Scientist: The target is an archaeal YCII-related domain-containing protein.

Target sequence: MVKKLYFFCIIKPYRQDFITNPNIEENKIMSDHFNYLKGLLKQKKLYLAGPTLIPEDPTGIIILEAETEEEATKLLNEDPSIKSGMQKIVEFRPIRLSLTRNS

Starting minibinder sequence: SSDSIAAYAQGAFGMMWIAPLLVQYFKKQKKKKLSGKERRKLQRKIRKLEKILEVLLEEYEEEGDEDLAEQARELLEEVRELQ

The two are predicted to dock like this:
Amino acid sequence: MVKKLYFFCIIKPYRQDFITNPNIEENKIMSDHFNYLKGLLKQKKLYLAGPTLIPEDPTGIIILEAETEEEATKLLNEDPSIKSGMQKIVEFRPIRLSLTRNS
Amino acid sequence: SSDSIAAYAQGAFGMMWIAPLLVQYFKKQKKKKLSGKERRKLQRKIRKLEKILEVLLEEYEEEGDEDLAEQARELLEEVRELQ
């Protein structure tokens, strides 16, 4: 039986005022980012993702599901927003899902 | 150039990630002492977000993505409360 691992990730846009003043290219990259995460969700490689709700400090929370740390690292770095440098990884650590809601 | 429509559509889908933050930003701006010009500019931005969310809601309903349709619906309600 293949063991599943979980990784807690925090990402942030490269510039603070992106939320209120994005350009066209940035909007396109964020759309690609959202669709990439939707794809991971369908593949059962994304456990959850969402933005925090503090506009002065835009932050994305991601929990990845992977068989190895190498796979999780690859999945995170393939995100179009990370790959382009539009967002940076500020946290990446293994996590245990000790308490979760039943499906 | 014909690429503007495609770029706009791609940017609109990214709004599902950004909109919750924009709603919080708009709430904070409405608490500030704003000039008449600043208030009108804020109201135009709020209305623009409303229209984008209406388009996204229709798209997700048509695609059968009930989870994202519900999220768009909830955000739309919050945006409408700001007006």

Colleague: All the structures and outcomes here are computed predictions, not measurements.

Scientist: The first round changes the binder with Q10A and P20I. Would it lose grip on the target?

Colleague: Yes, its predicted grip loosens. The binder's position 10 loses its backbone hydrogen bond to target S31, while I20 rests against target P51 as the proline does. Nearby, binder W17 loses target M30 and G60, and binder I18 loses target I19. Binder E63 gains a salt bridge to target K38. Neither change can be blamed alone, and the starting design remains the template, the best so far.

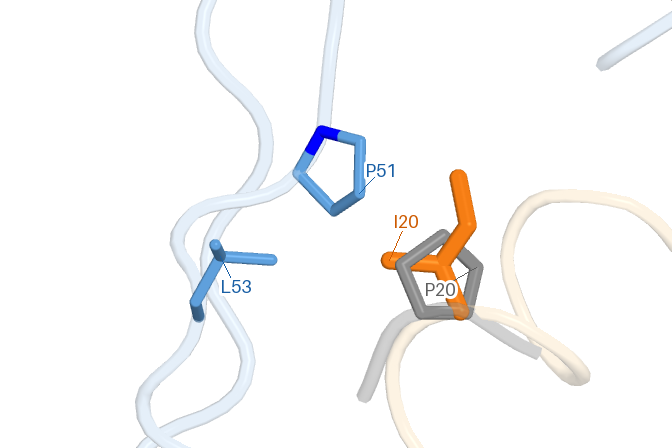
P20I beside target P51 and L53, with the old side chain gray, the new one orange and the target's residues blue. Throughout, dashed lines are the polar contacts of just the one model drawn; some don't hold up in repeat predictions, and the text doesn't count them.

Scientist: If P20L were made alone, would binding suffer?

Colleague: Yes, predicted binding suffers badly. Leucine still meets target P51, but binder M16 loses target F34, and binder W17 loses target M30 and H33. Replacing the compact proline with a branched side chain may shift how this stretch of helix sits. The template keeps P20.

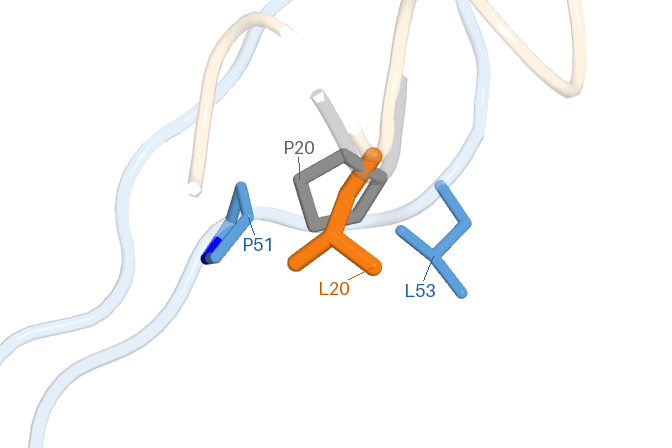
P20L beside target P51 and L53.

Scientist: Does F13L hurt or help binding?

Colleague: Neither, in the prediction. Phenylalanine only grazes target S31 and F34, and leucine brushes those and N35. There seems to be little packing to lose by removing the ring. The template stays.

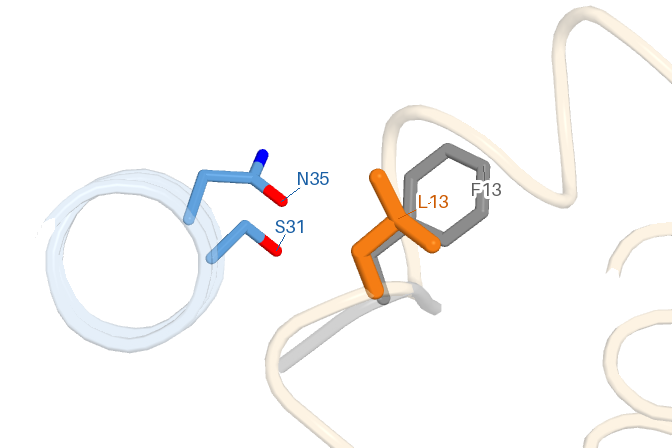
F13L with target S31 and N35.

Scientist: Would a variant with L21F and Y25S lose grip?

Colleague: Yes, its modelled grip loosens. Binder L21 lies against target I19, L53, I54, P55 and P58, and phenylalanine keeps only I19 and P58. The small serine hardly reaches target T20 and P55, which the tyrosine covers. Binder I18 also loses target F18, and binder L22 loses target I19. Thinner nonpolar packing is the likely cost, though each change's share is unknown. Both are dropped.

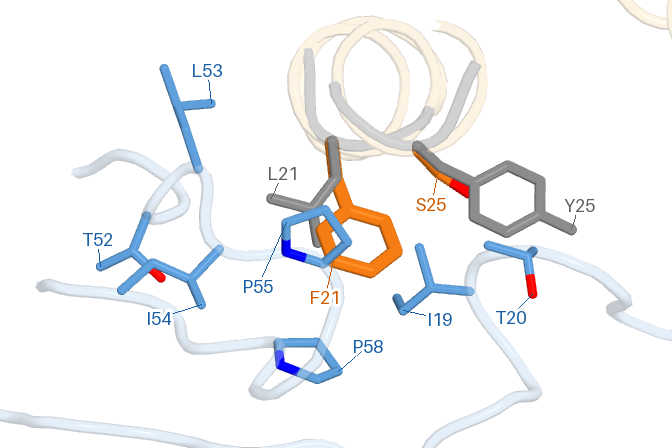
L21F and Y25S among target I19, T20, L53, I54, P55 and P58.

Scientist: If I18K were made, would binding suffer?

Colleague: No, it is expected to hold steady. Lysine keeps contact with target F18 and I19, presumably through its hydrocarbon stem, and trades target M30 for a hydrogen bond to N27. The backbone at binder G11, F13 and G14 also gains hydrogen bonds to target S31. These gains may offset the lost packing, but the template keeps I18.

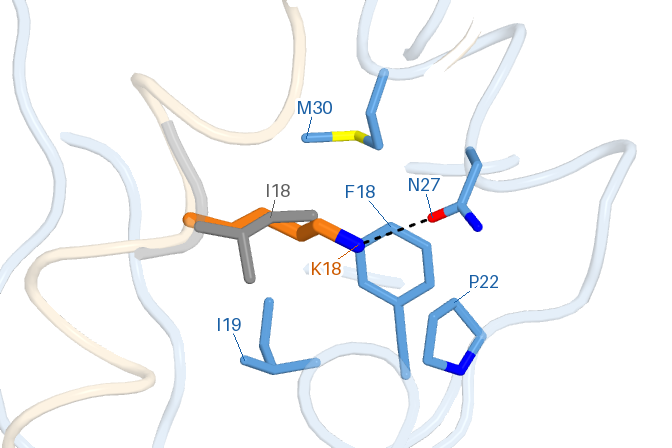
I18K with target F18, I19, P22, N27 and M30.

Scientist: Tell me whether L21Y hurts or helps.

Colleague: It hurts predicted binding. Tyrosine gives up target L53 and P55, reaches P51, T52 and T59, and hydrogen-bonds to the target backbone at T52 and T59. Binder L22 gains target T20 too. Those contacts look favorable and don't explain the result. With the L21F round, it hints that an aromatic ring fits poorly here. The template is unchanged.

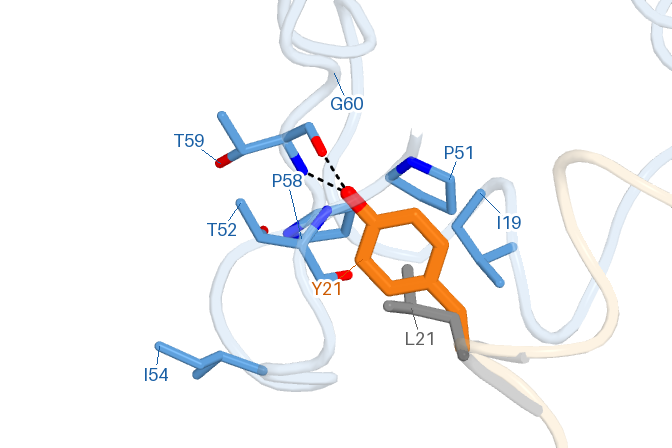
L21Y among target I19, P51, T52, I54, P58 and T59.

Scientist: With F13R and P20M together, would the binder lose grip?

Colleague: No, its computed grip stays about the same, and so the template stands. Arginine only skims target F34 and N35, and methionine keeps target P51. As with Q10A and P20I, binder W17 loses target M30 and G60, binder I18 loses target I19, and binder E63 pairs with target K38. Those shifts alone therefore can't explain the earlier decline. Keeping binder Q10 may matter, or unbranched methionine may fit more easily than isoleucine or leucine.

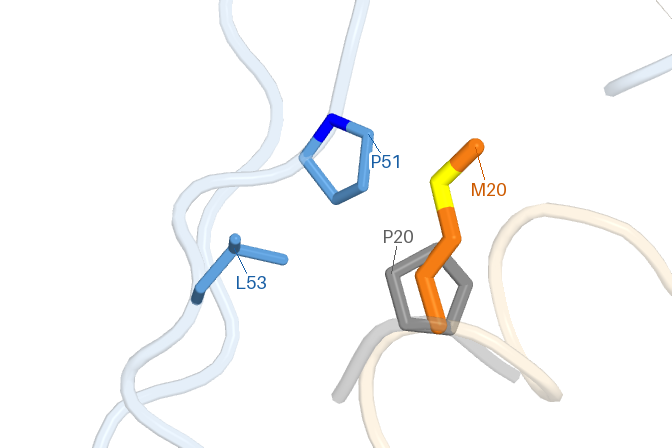
P20M beside target P51 and L53.

Scientist: Would binding suffer with Y25L?

Colleague: No, it holds steady in the prediction. Leucine keeps target P55 but no longer reaches T20. Meanwhile binder L21 gains target P51, and binder I18 loses target M30. A medium-sized nonpolar side chain may be enough to cover the proline ring, but the template retains Y25.

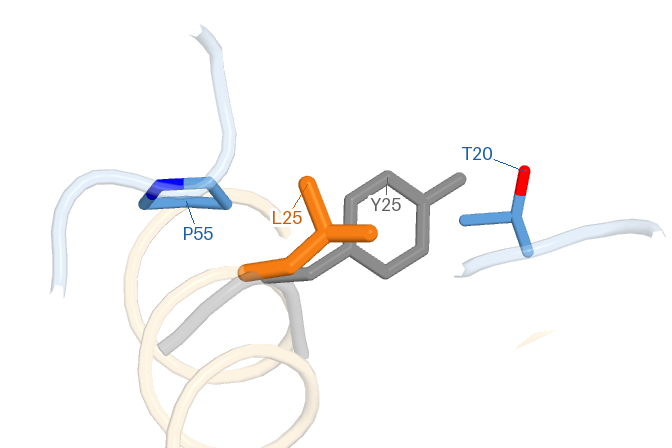
Y25L with target T20 and P55.

Scientist: Does I5L hurt or help?

Colleague: It helps predicted binding, and L5 enters the template. Neither side chain has a lasting contact with the target from this spot in the binder's first helix. The gains come in the second helix, where binder F13 and G14 form backbone hydrogen bonds to target S31, and F13 also settles against that serine. The effect seems indirect, perhaps through how the helices sit together. Similar bonds appear with I18K without a net benefit, so they may not be the whole explanation.

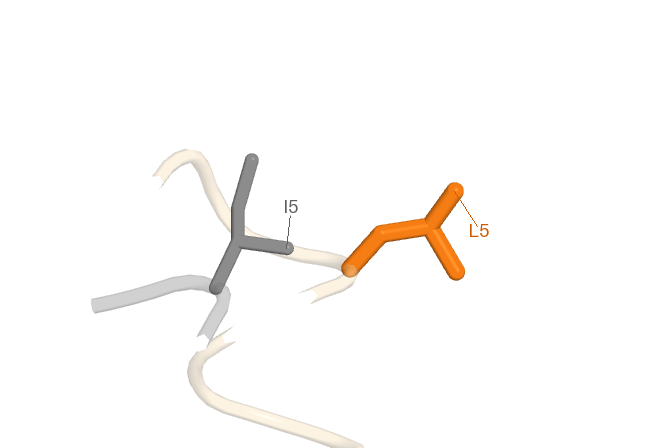
I5L, with no target residue close enough to be drawn.

Scientist: If F13Y were made on that template, would it lose grip?

Colleague: No, its predicted grip tightens. Tyrosine keeps the backbone hydrogen bond and the packing at target S31, and extends to target N35. A ring with a polar tip plausibly suits this polar patch, although no hydrogen bond from the hydroxyl is evident. Y13 is carried forward.

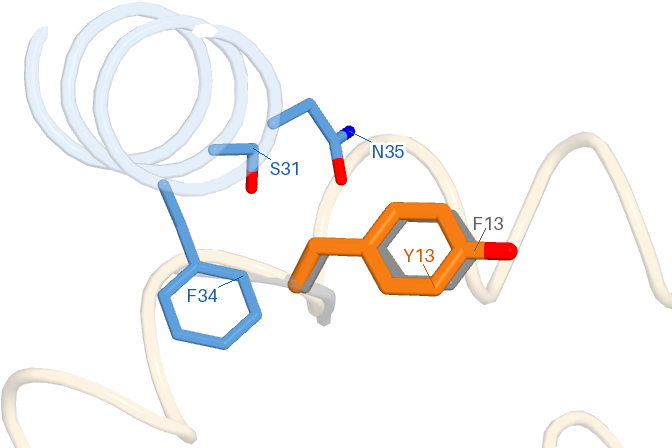
F13Y with target S31, F34 and N35.

Scientist: If A9G and L21I were made, would binding suffer?

Colleague: No, modelled binding improves, and both join the template. Binder position 9 lies in a loop and makes no persistent target contact either way. In the preceding template, binder L21 touches target I19, P51, L53 and P58, whereas isoleucine touches I19, P51 and P55. Its different branching may suit this nonpolar surface, or glycine may ease the loop's turn. This round can't separate the two.

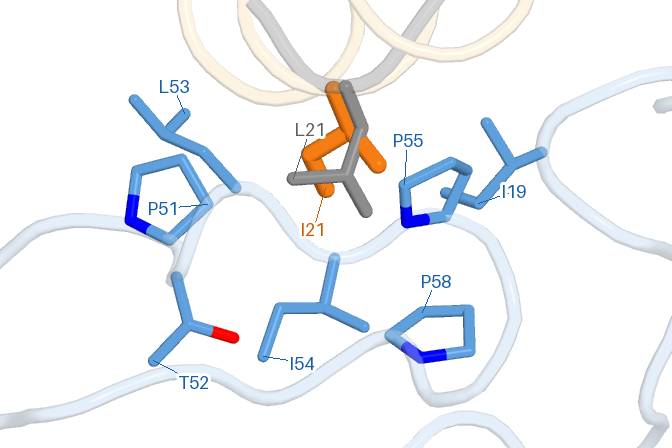
L21I among target I19, P51, L53, P55 and P58.

Scientist: Does the pair Q10M and Q24A hurt or help?

Colleague: It hurts, by the prediction. Methionine keeps the hydrogen bond to target S31, which comes from the binder's backbone. Alanine still meets target P55 but falls short of L53, and binder P20 loses target P51. Shortening position 24 may weaken the packing along this target loop, though a cost from Q10M can't be excluded. Neither is kept.

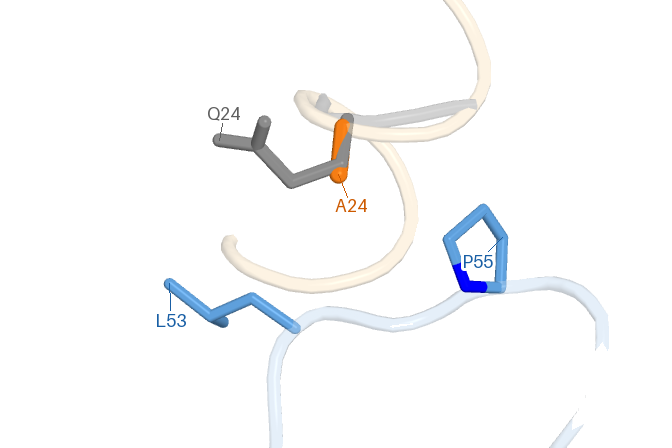
Q24A with target L53 and P55.

Scientist: Would an A7I variant lose grip?

Colleague: No, its expected grip is about the same. This position in the binder's first helix has no stable target contact with either residue, so the added bulk apparently has nothing to offer the interface. The template keeps A7.

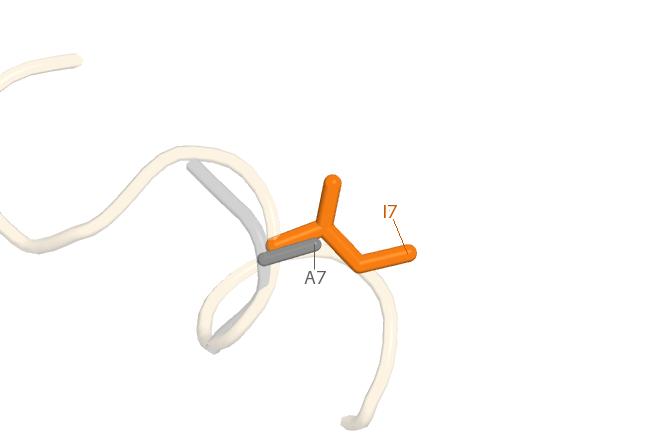
A7I, with no target residue near enough to be shown.

Scientist: If W17Y were made, would binding suffer?

Colleague: Yes, predicted binding suffers greatly. The binder's tryptophan spans M30, H33, F34 and L37 on a target helix and A49, G50, P51 and G60 on the target's strands. Tyrosine retains only M30 and P51, and binder P20 loses target P51 as well. A single ring with a hydroxyl seems unable to fill this largely nonpolar pocket as the fused rings do. W17 stays.

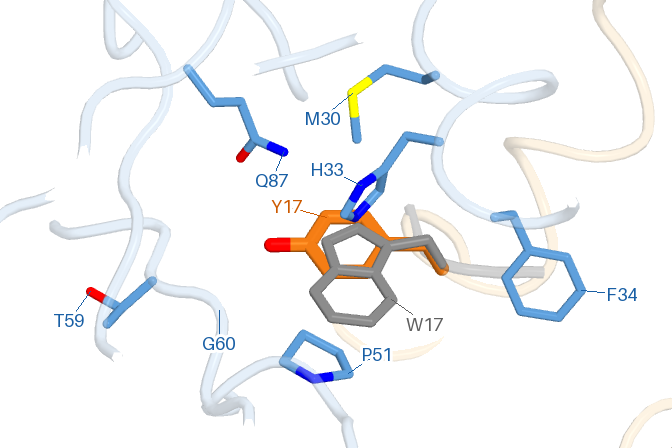
W17Y among target M30, H33, F34, P51 and G60.

Scientist: Say whether A6N hurts or helps.

Colleague: Neither, as modelled. Alanine and asparagine both lack a consistent target contact from the binder's first helix, which probably explains why the added polarity matters little. The template is unchanged.

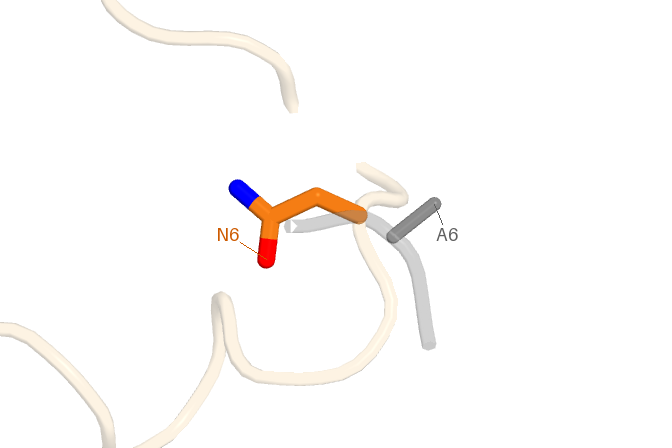
A6N, with no target residue within drawing range.

Scientist: With A12K and Y60F, would the binder lose grip?

Colleague: Yes, its computed grip loosens. Binder position 12 goes from grazing target S31 to forming a backbone hydrogen bond with it. In the binder's third helix, Y60 lightly brushes target F34 and K38, and phenylalanine loses even that. The missing hydroxyl or the added charge could be responsible, but the contacts don't settle it. Both changes are left behind.

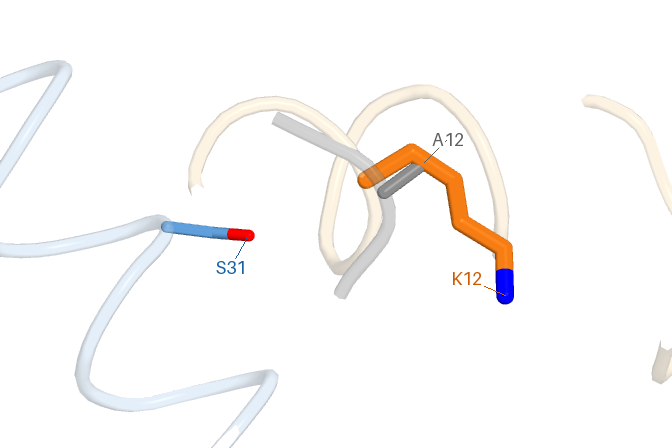
A12K beside target S31.

Scientist: Would binding suffer with Y60R alone?

Colleague: Yes, severely, in the prediction. Arginine holds no lasting target contact. Binder Y13 gains target F34 but loses its backbone hydrogen bond to target S31, and binder P20 comes away from target P51. Both rounds that replace Y60 fare worse, so this tyrosine may help position the binding helix despite its faint direct contact. It stays in the template.

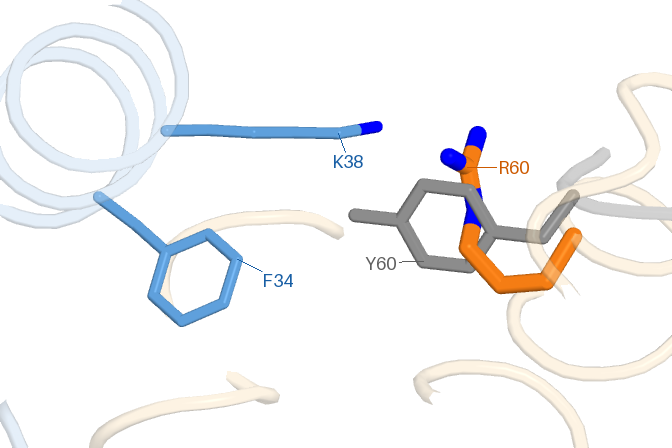
Y60R with target F34 and K38.

Scientist: Does W17Q hurt or help?

Colleague: It hurts predicted binding badly. Of the whole target pocket around the tryptophan, glutamine touches only F34. Further along the helix, binder Q24 loses target L53, and binder K28 loses its packing against target E56. As with tyrosine, a smaller, more polar side chain probably leaves the pocket underfilled. The template keeps W17.

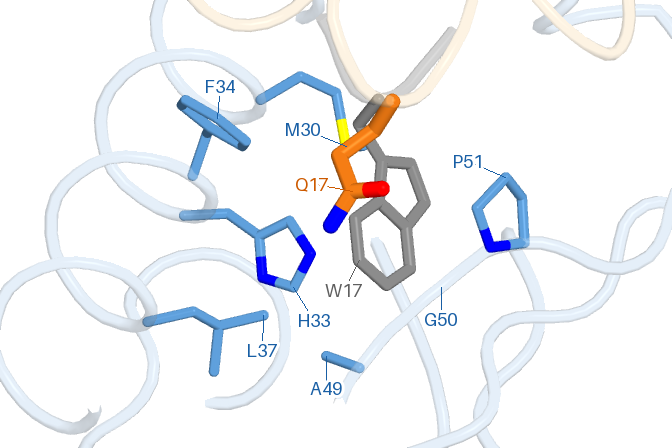
W17Q among target M30, H33, F34, L37, A49, G50 and P51.

Scientist: Which design comes out best overall?

Colleague: The one carrying I5L, A9G, F13Y and L21I. Its predicted binding is far better than the starting design's, and its interface is modelled with confidence.

Final sequence: SSDSLAAYGQGAYGMMWIAPILVQYFKKQKKKKLSGKERRKLQRKIRKLEKILEVLLEEYEEEGDEDLAEQARELLEEVRELQ

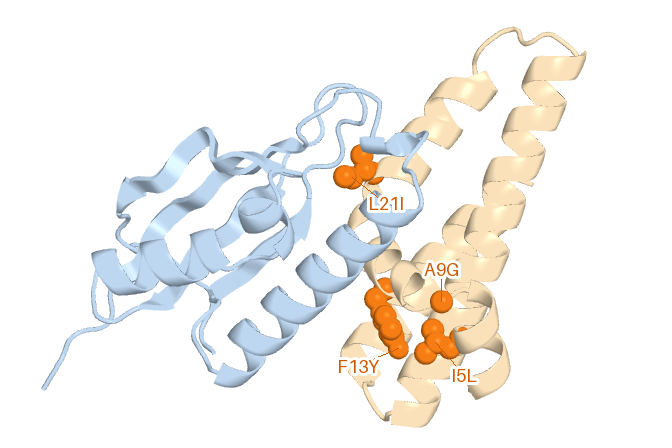
The whole final complex, with the target pale blue, the binder pale orange and the side chains that differ from the start as orange spheres.

Scientist: So what does this target want from a binder?

Colleague: The predictions favor a helix anchored by tryptophan at binder position 17, between the target's helix around F34 and its strand around P51. Nonpolar binder residues surround it: M16 on target F34, I18 on target F18, I19 and M30, P20 on target P51, and L22 on target I19 and T20. Binder position 21 does best with an aliphatic side chain.

At one end, they favor binder backbone hydrogen bonds to target S31, with tyrosine at 13 reaching target N35. At the other, binder Q24 and Y25 cover the area around target P55, with leucine tolerated at 25. Binder K28 and D65 form salt bridges with target E56 and K38 respectively, and binder L68 lies on target F34 and K38, though no round tests these. Binder L5 and Y60 appear to give indirect support.

The predictions argue against shrinking the binder's W17, replacing Y60, or putting a branched side chain at 20 or an aromatic ring at 21. They also show that extra hydrogen bonds don't guarantee a better design, and that a residue with little target contact can still matter.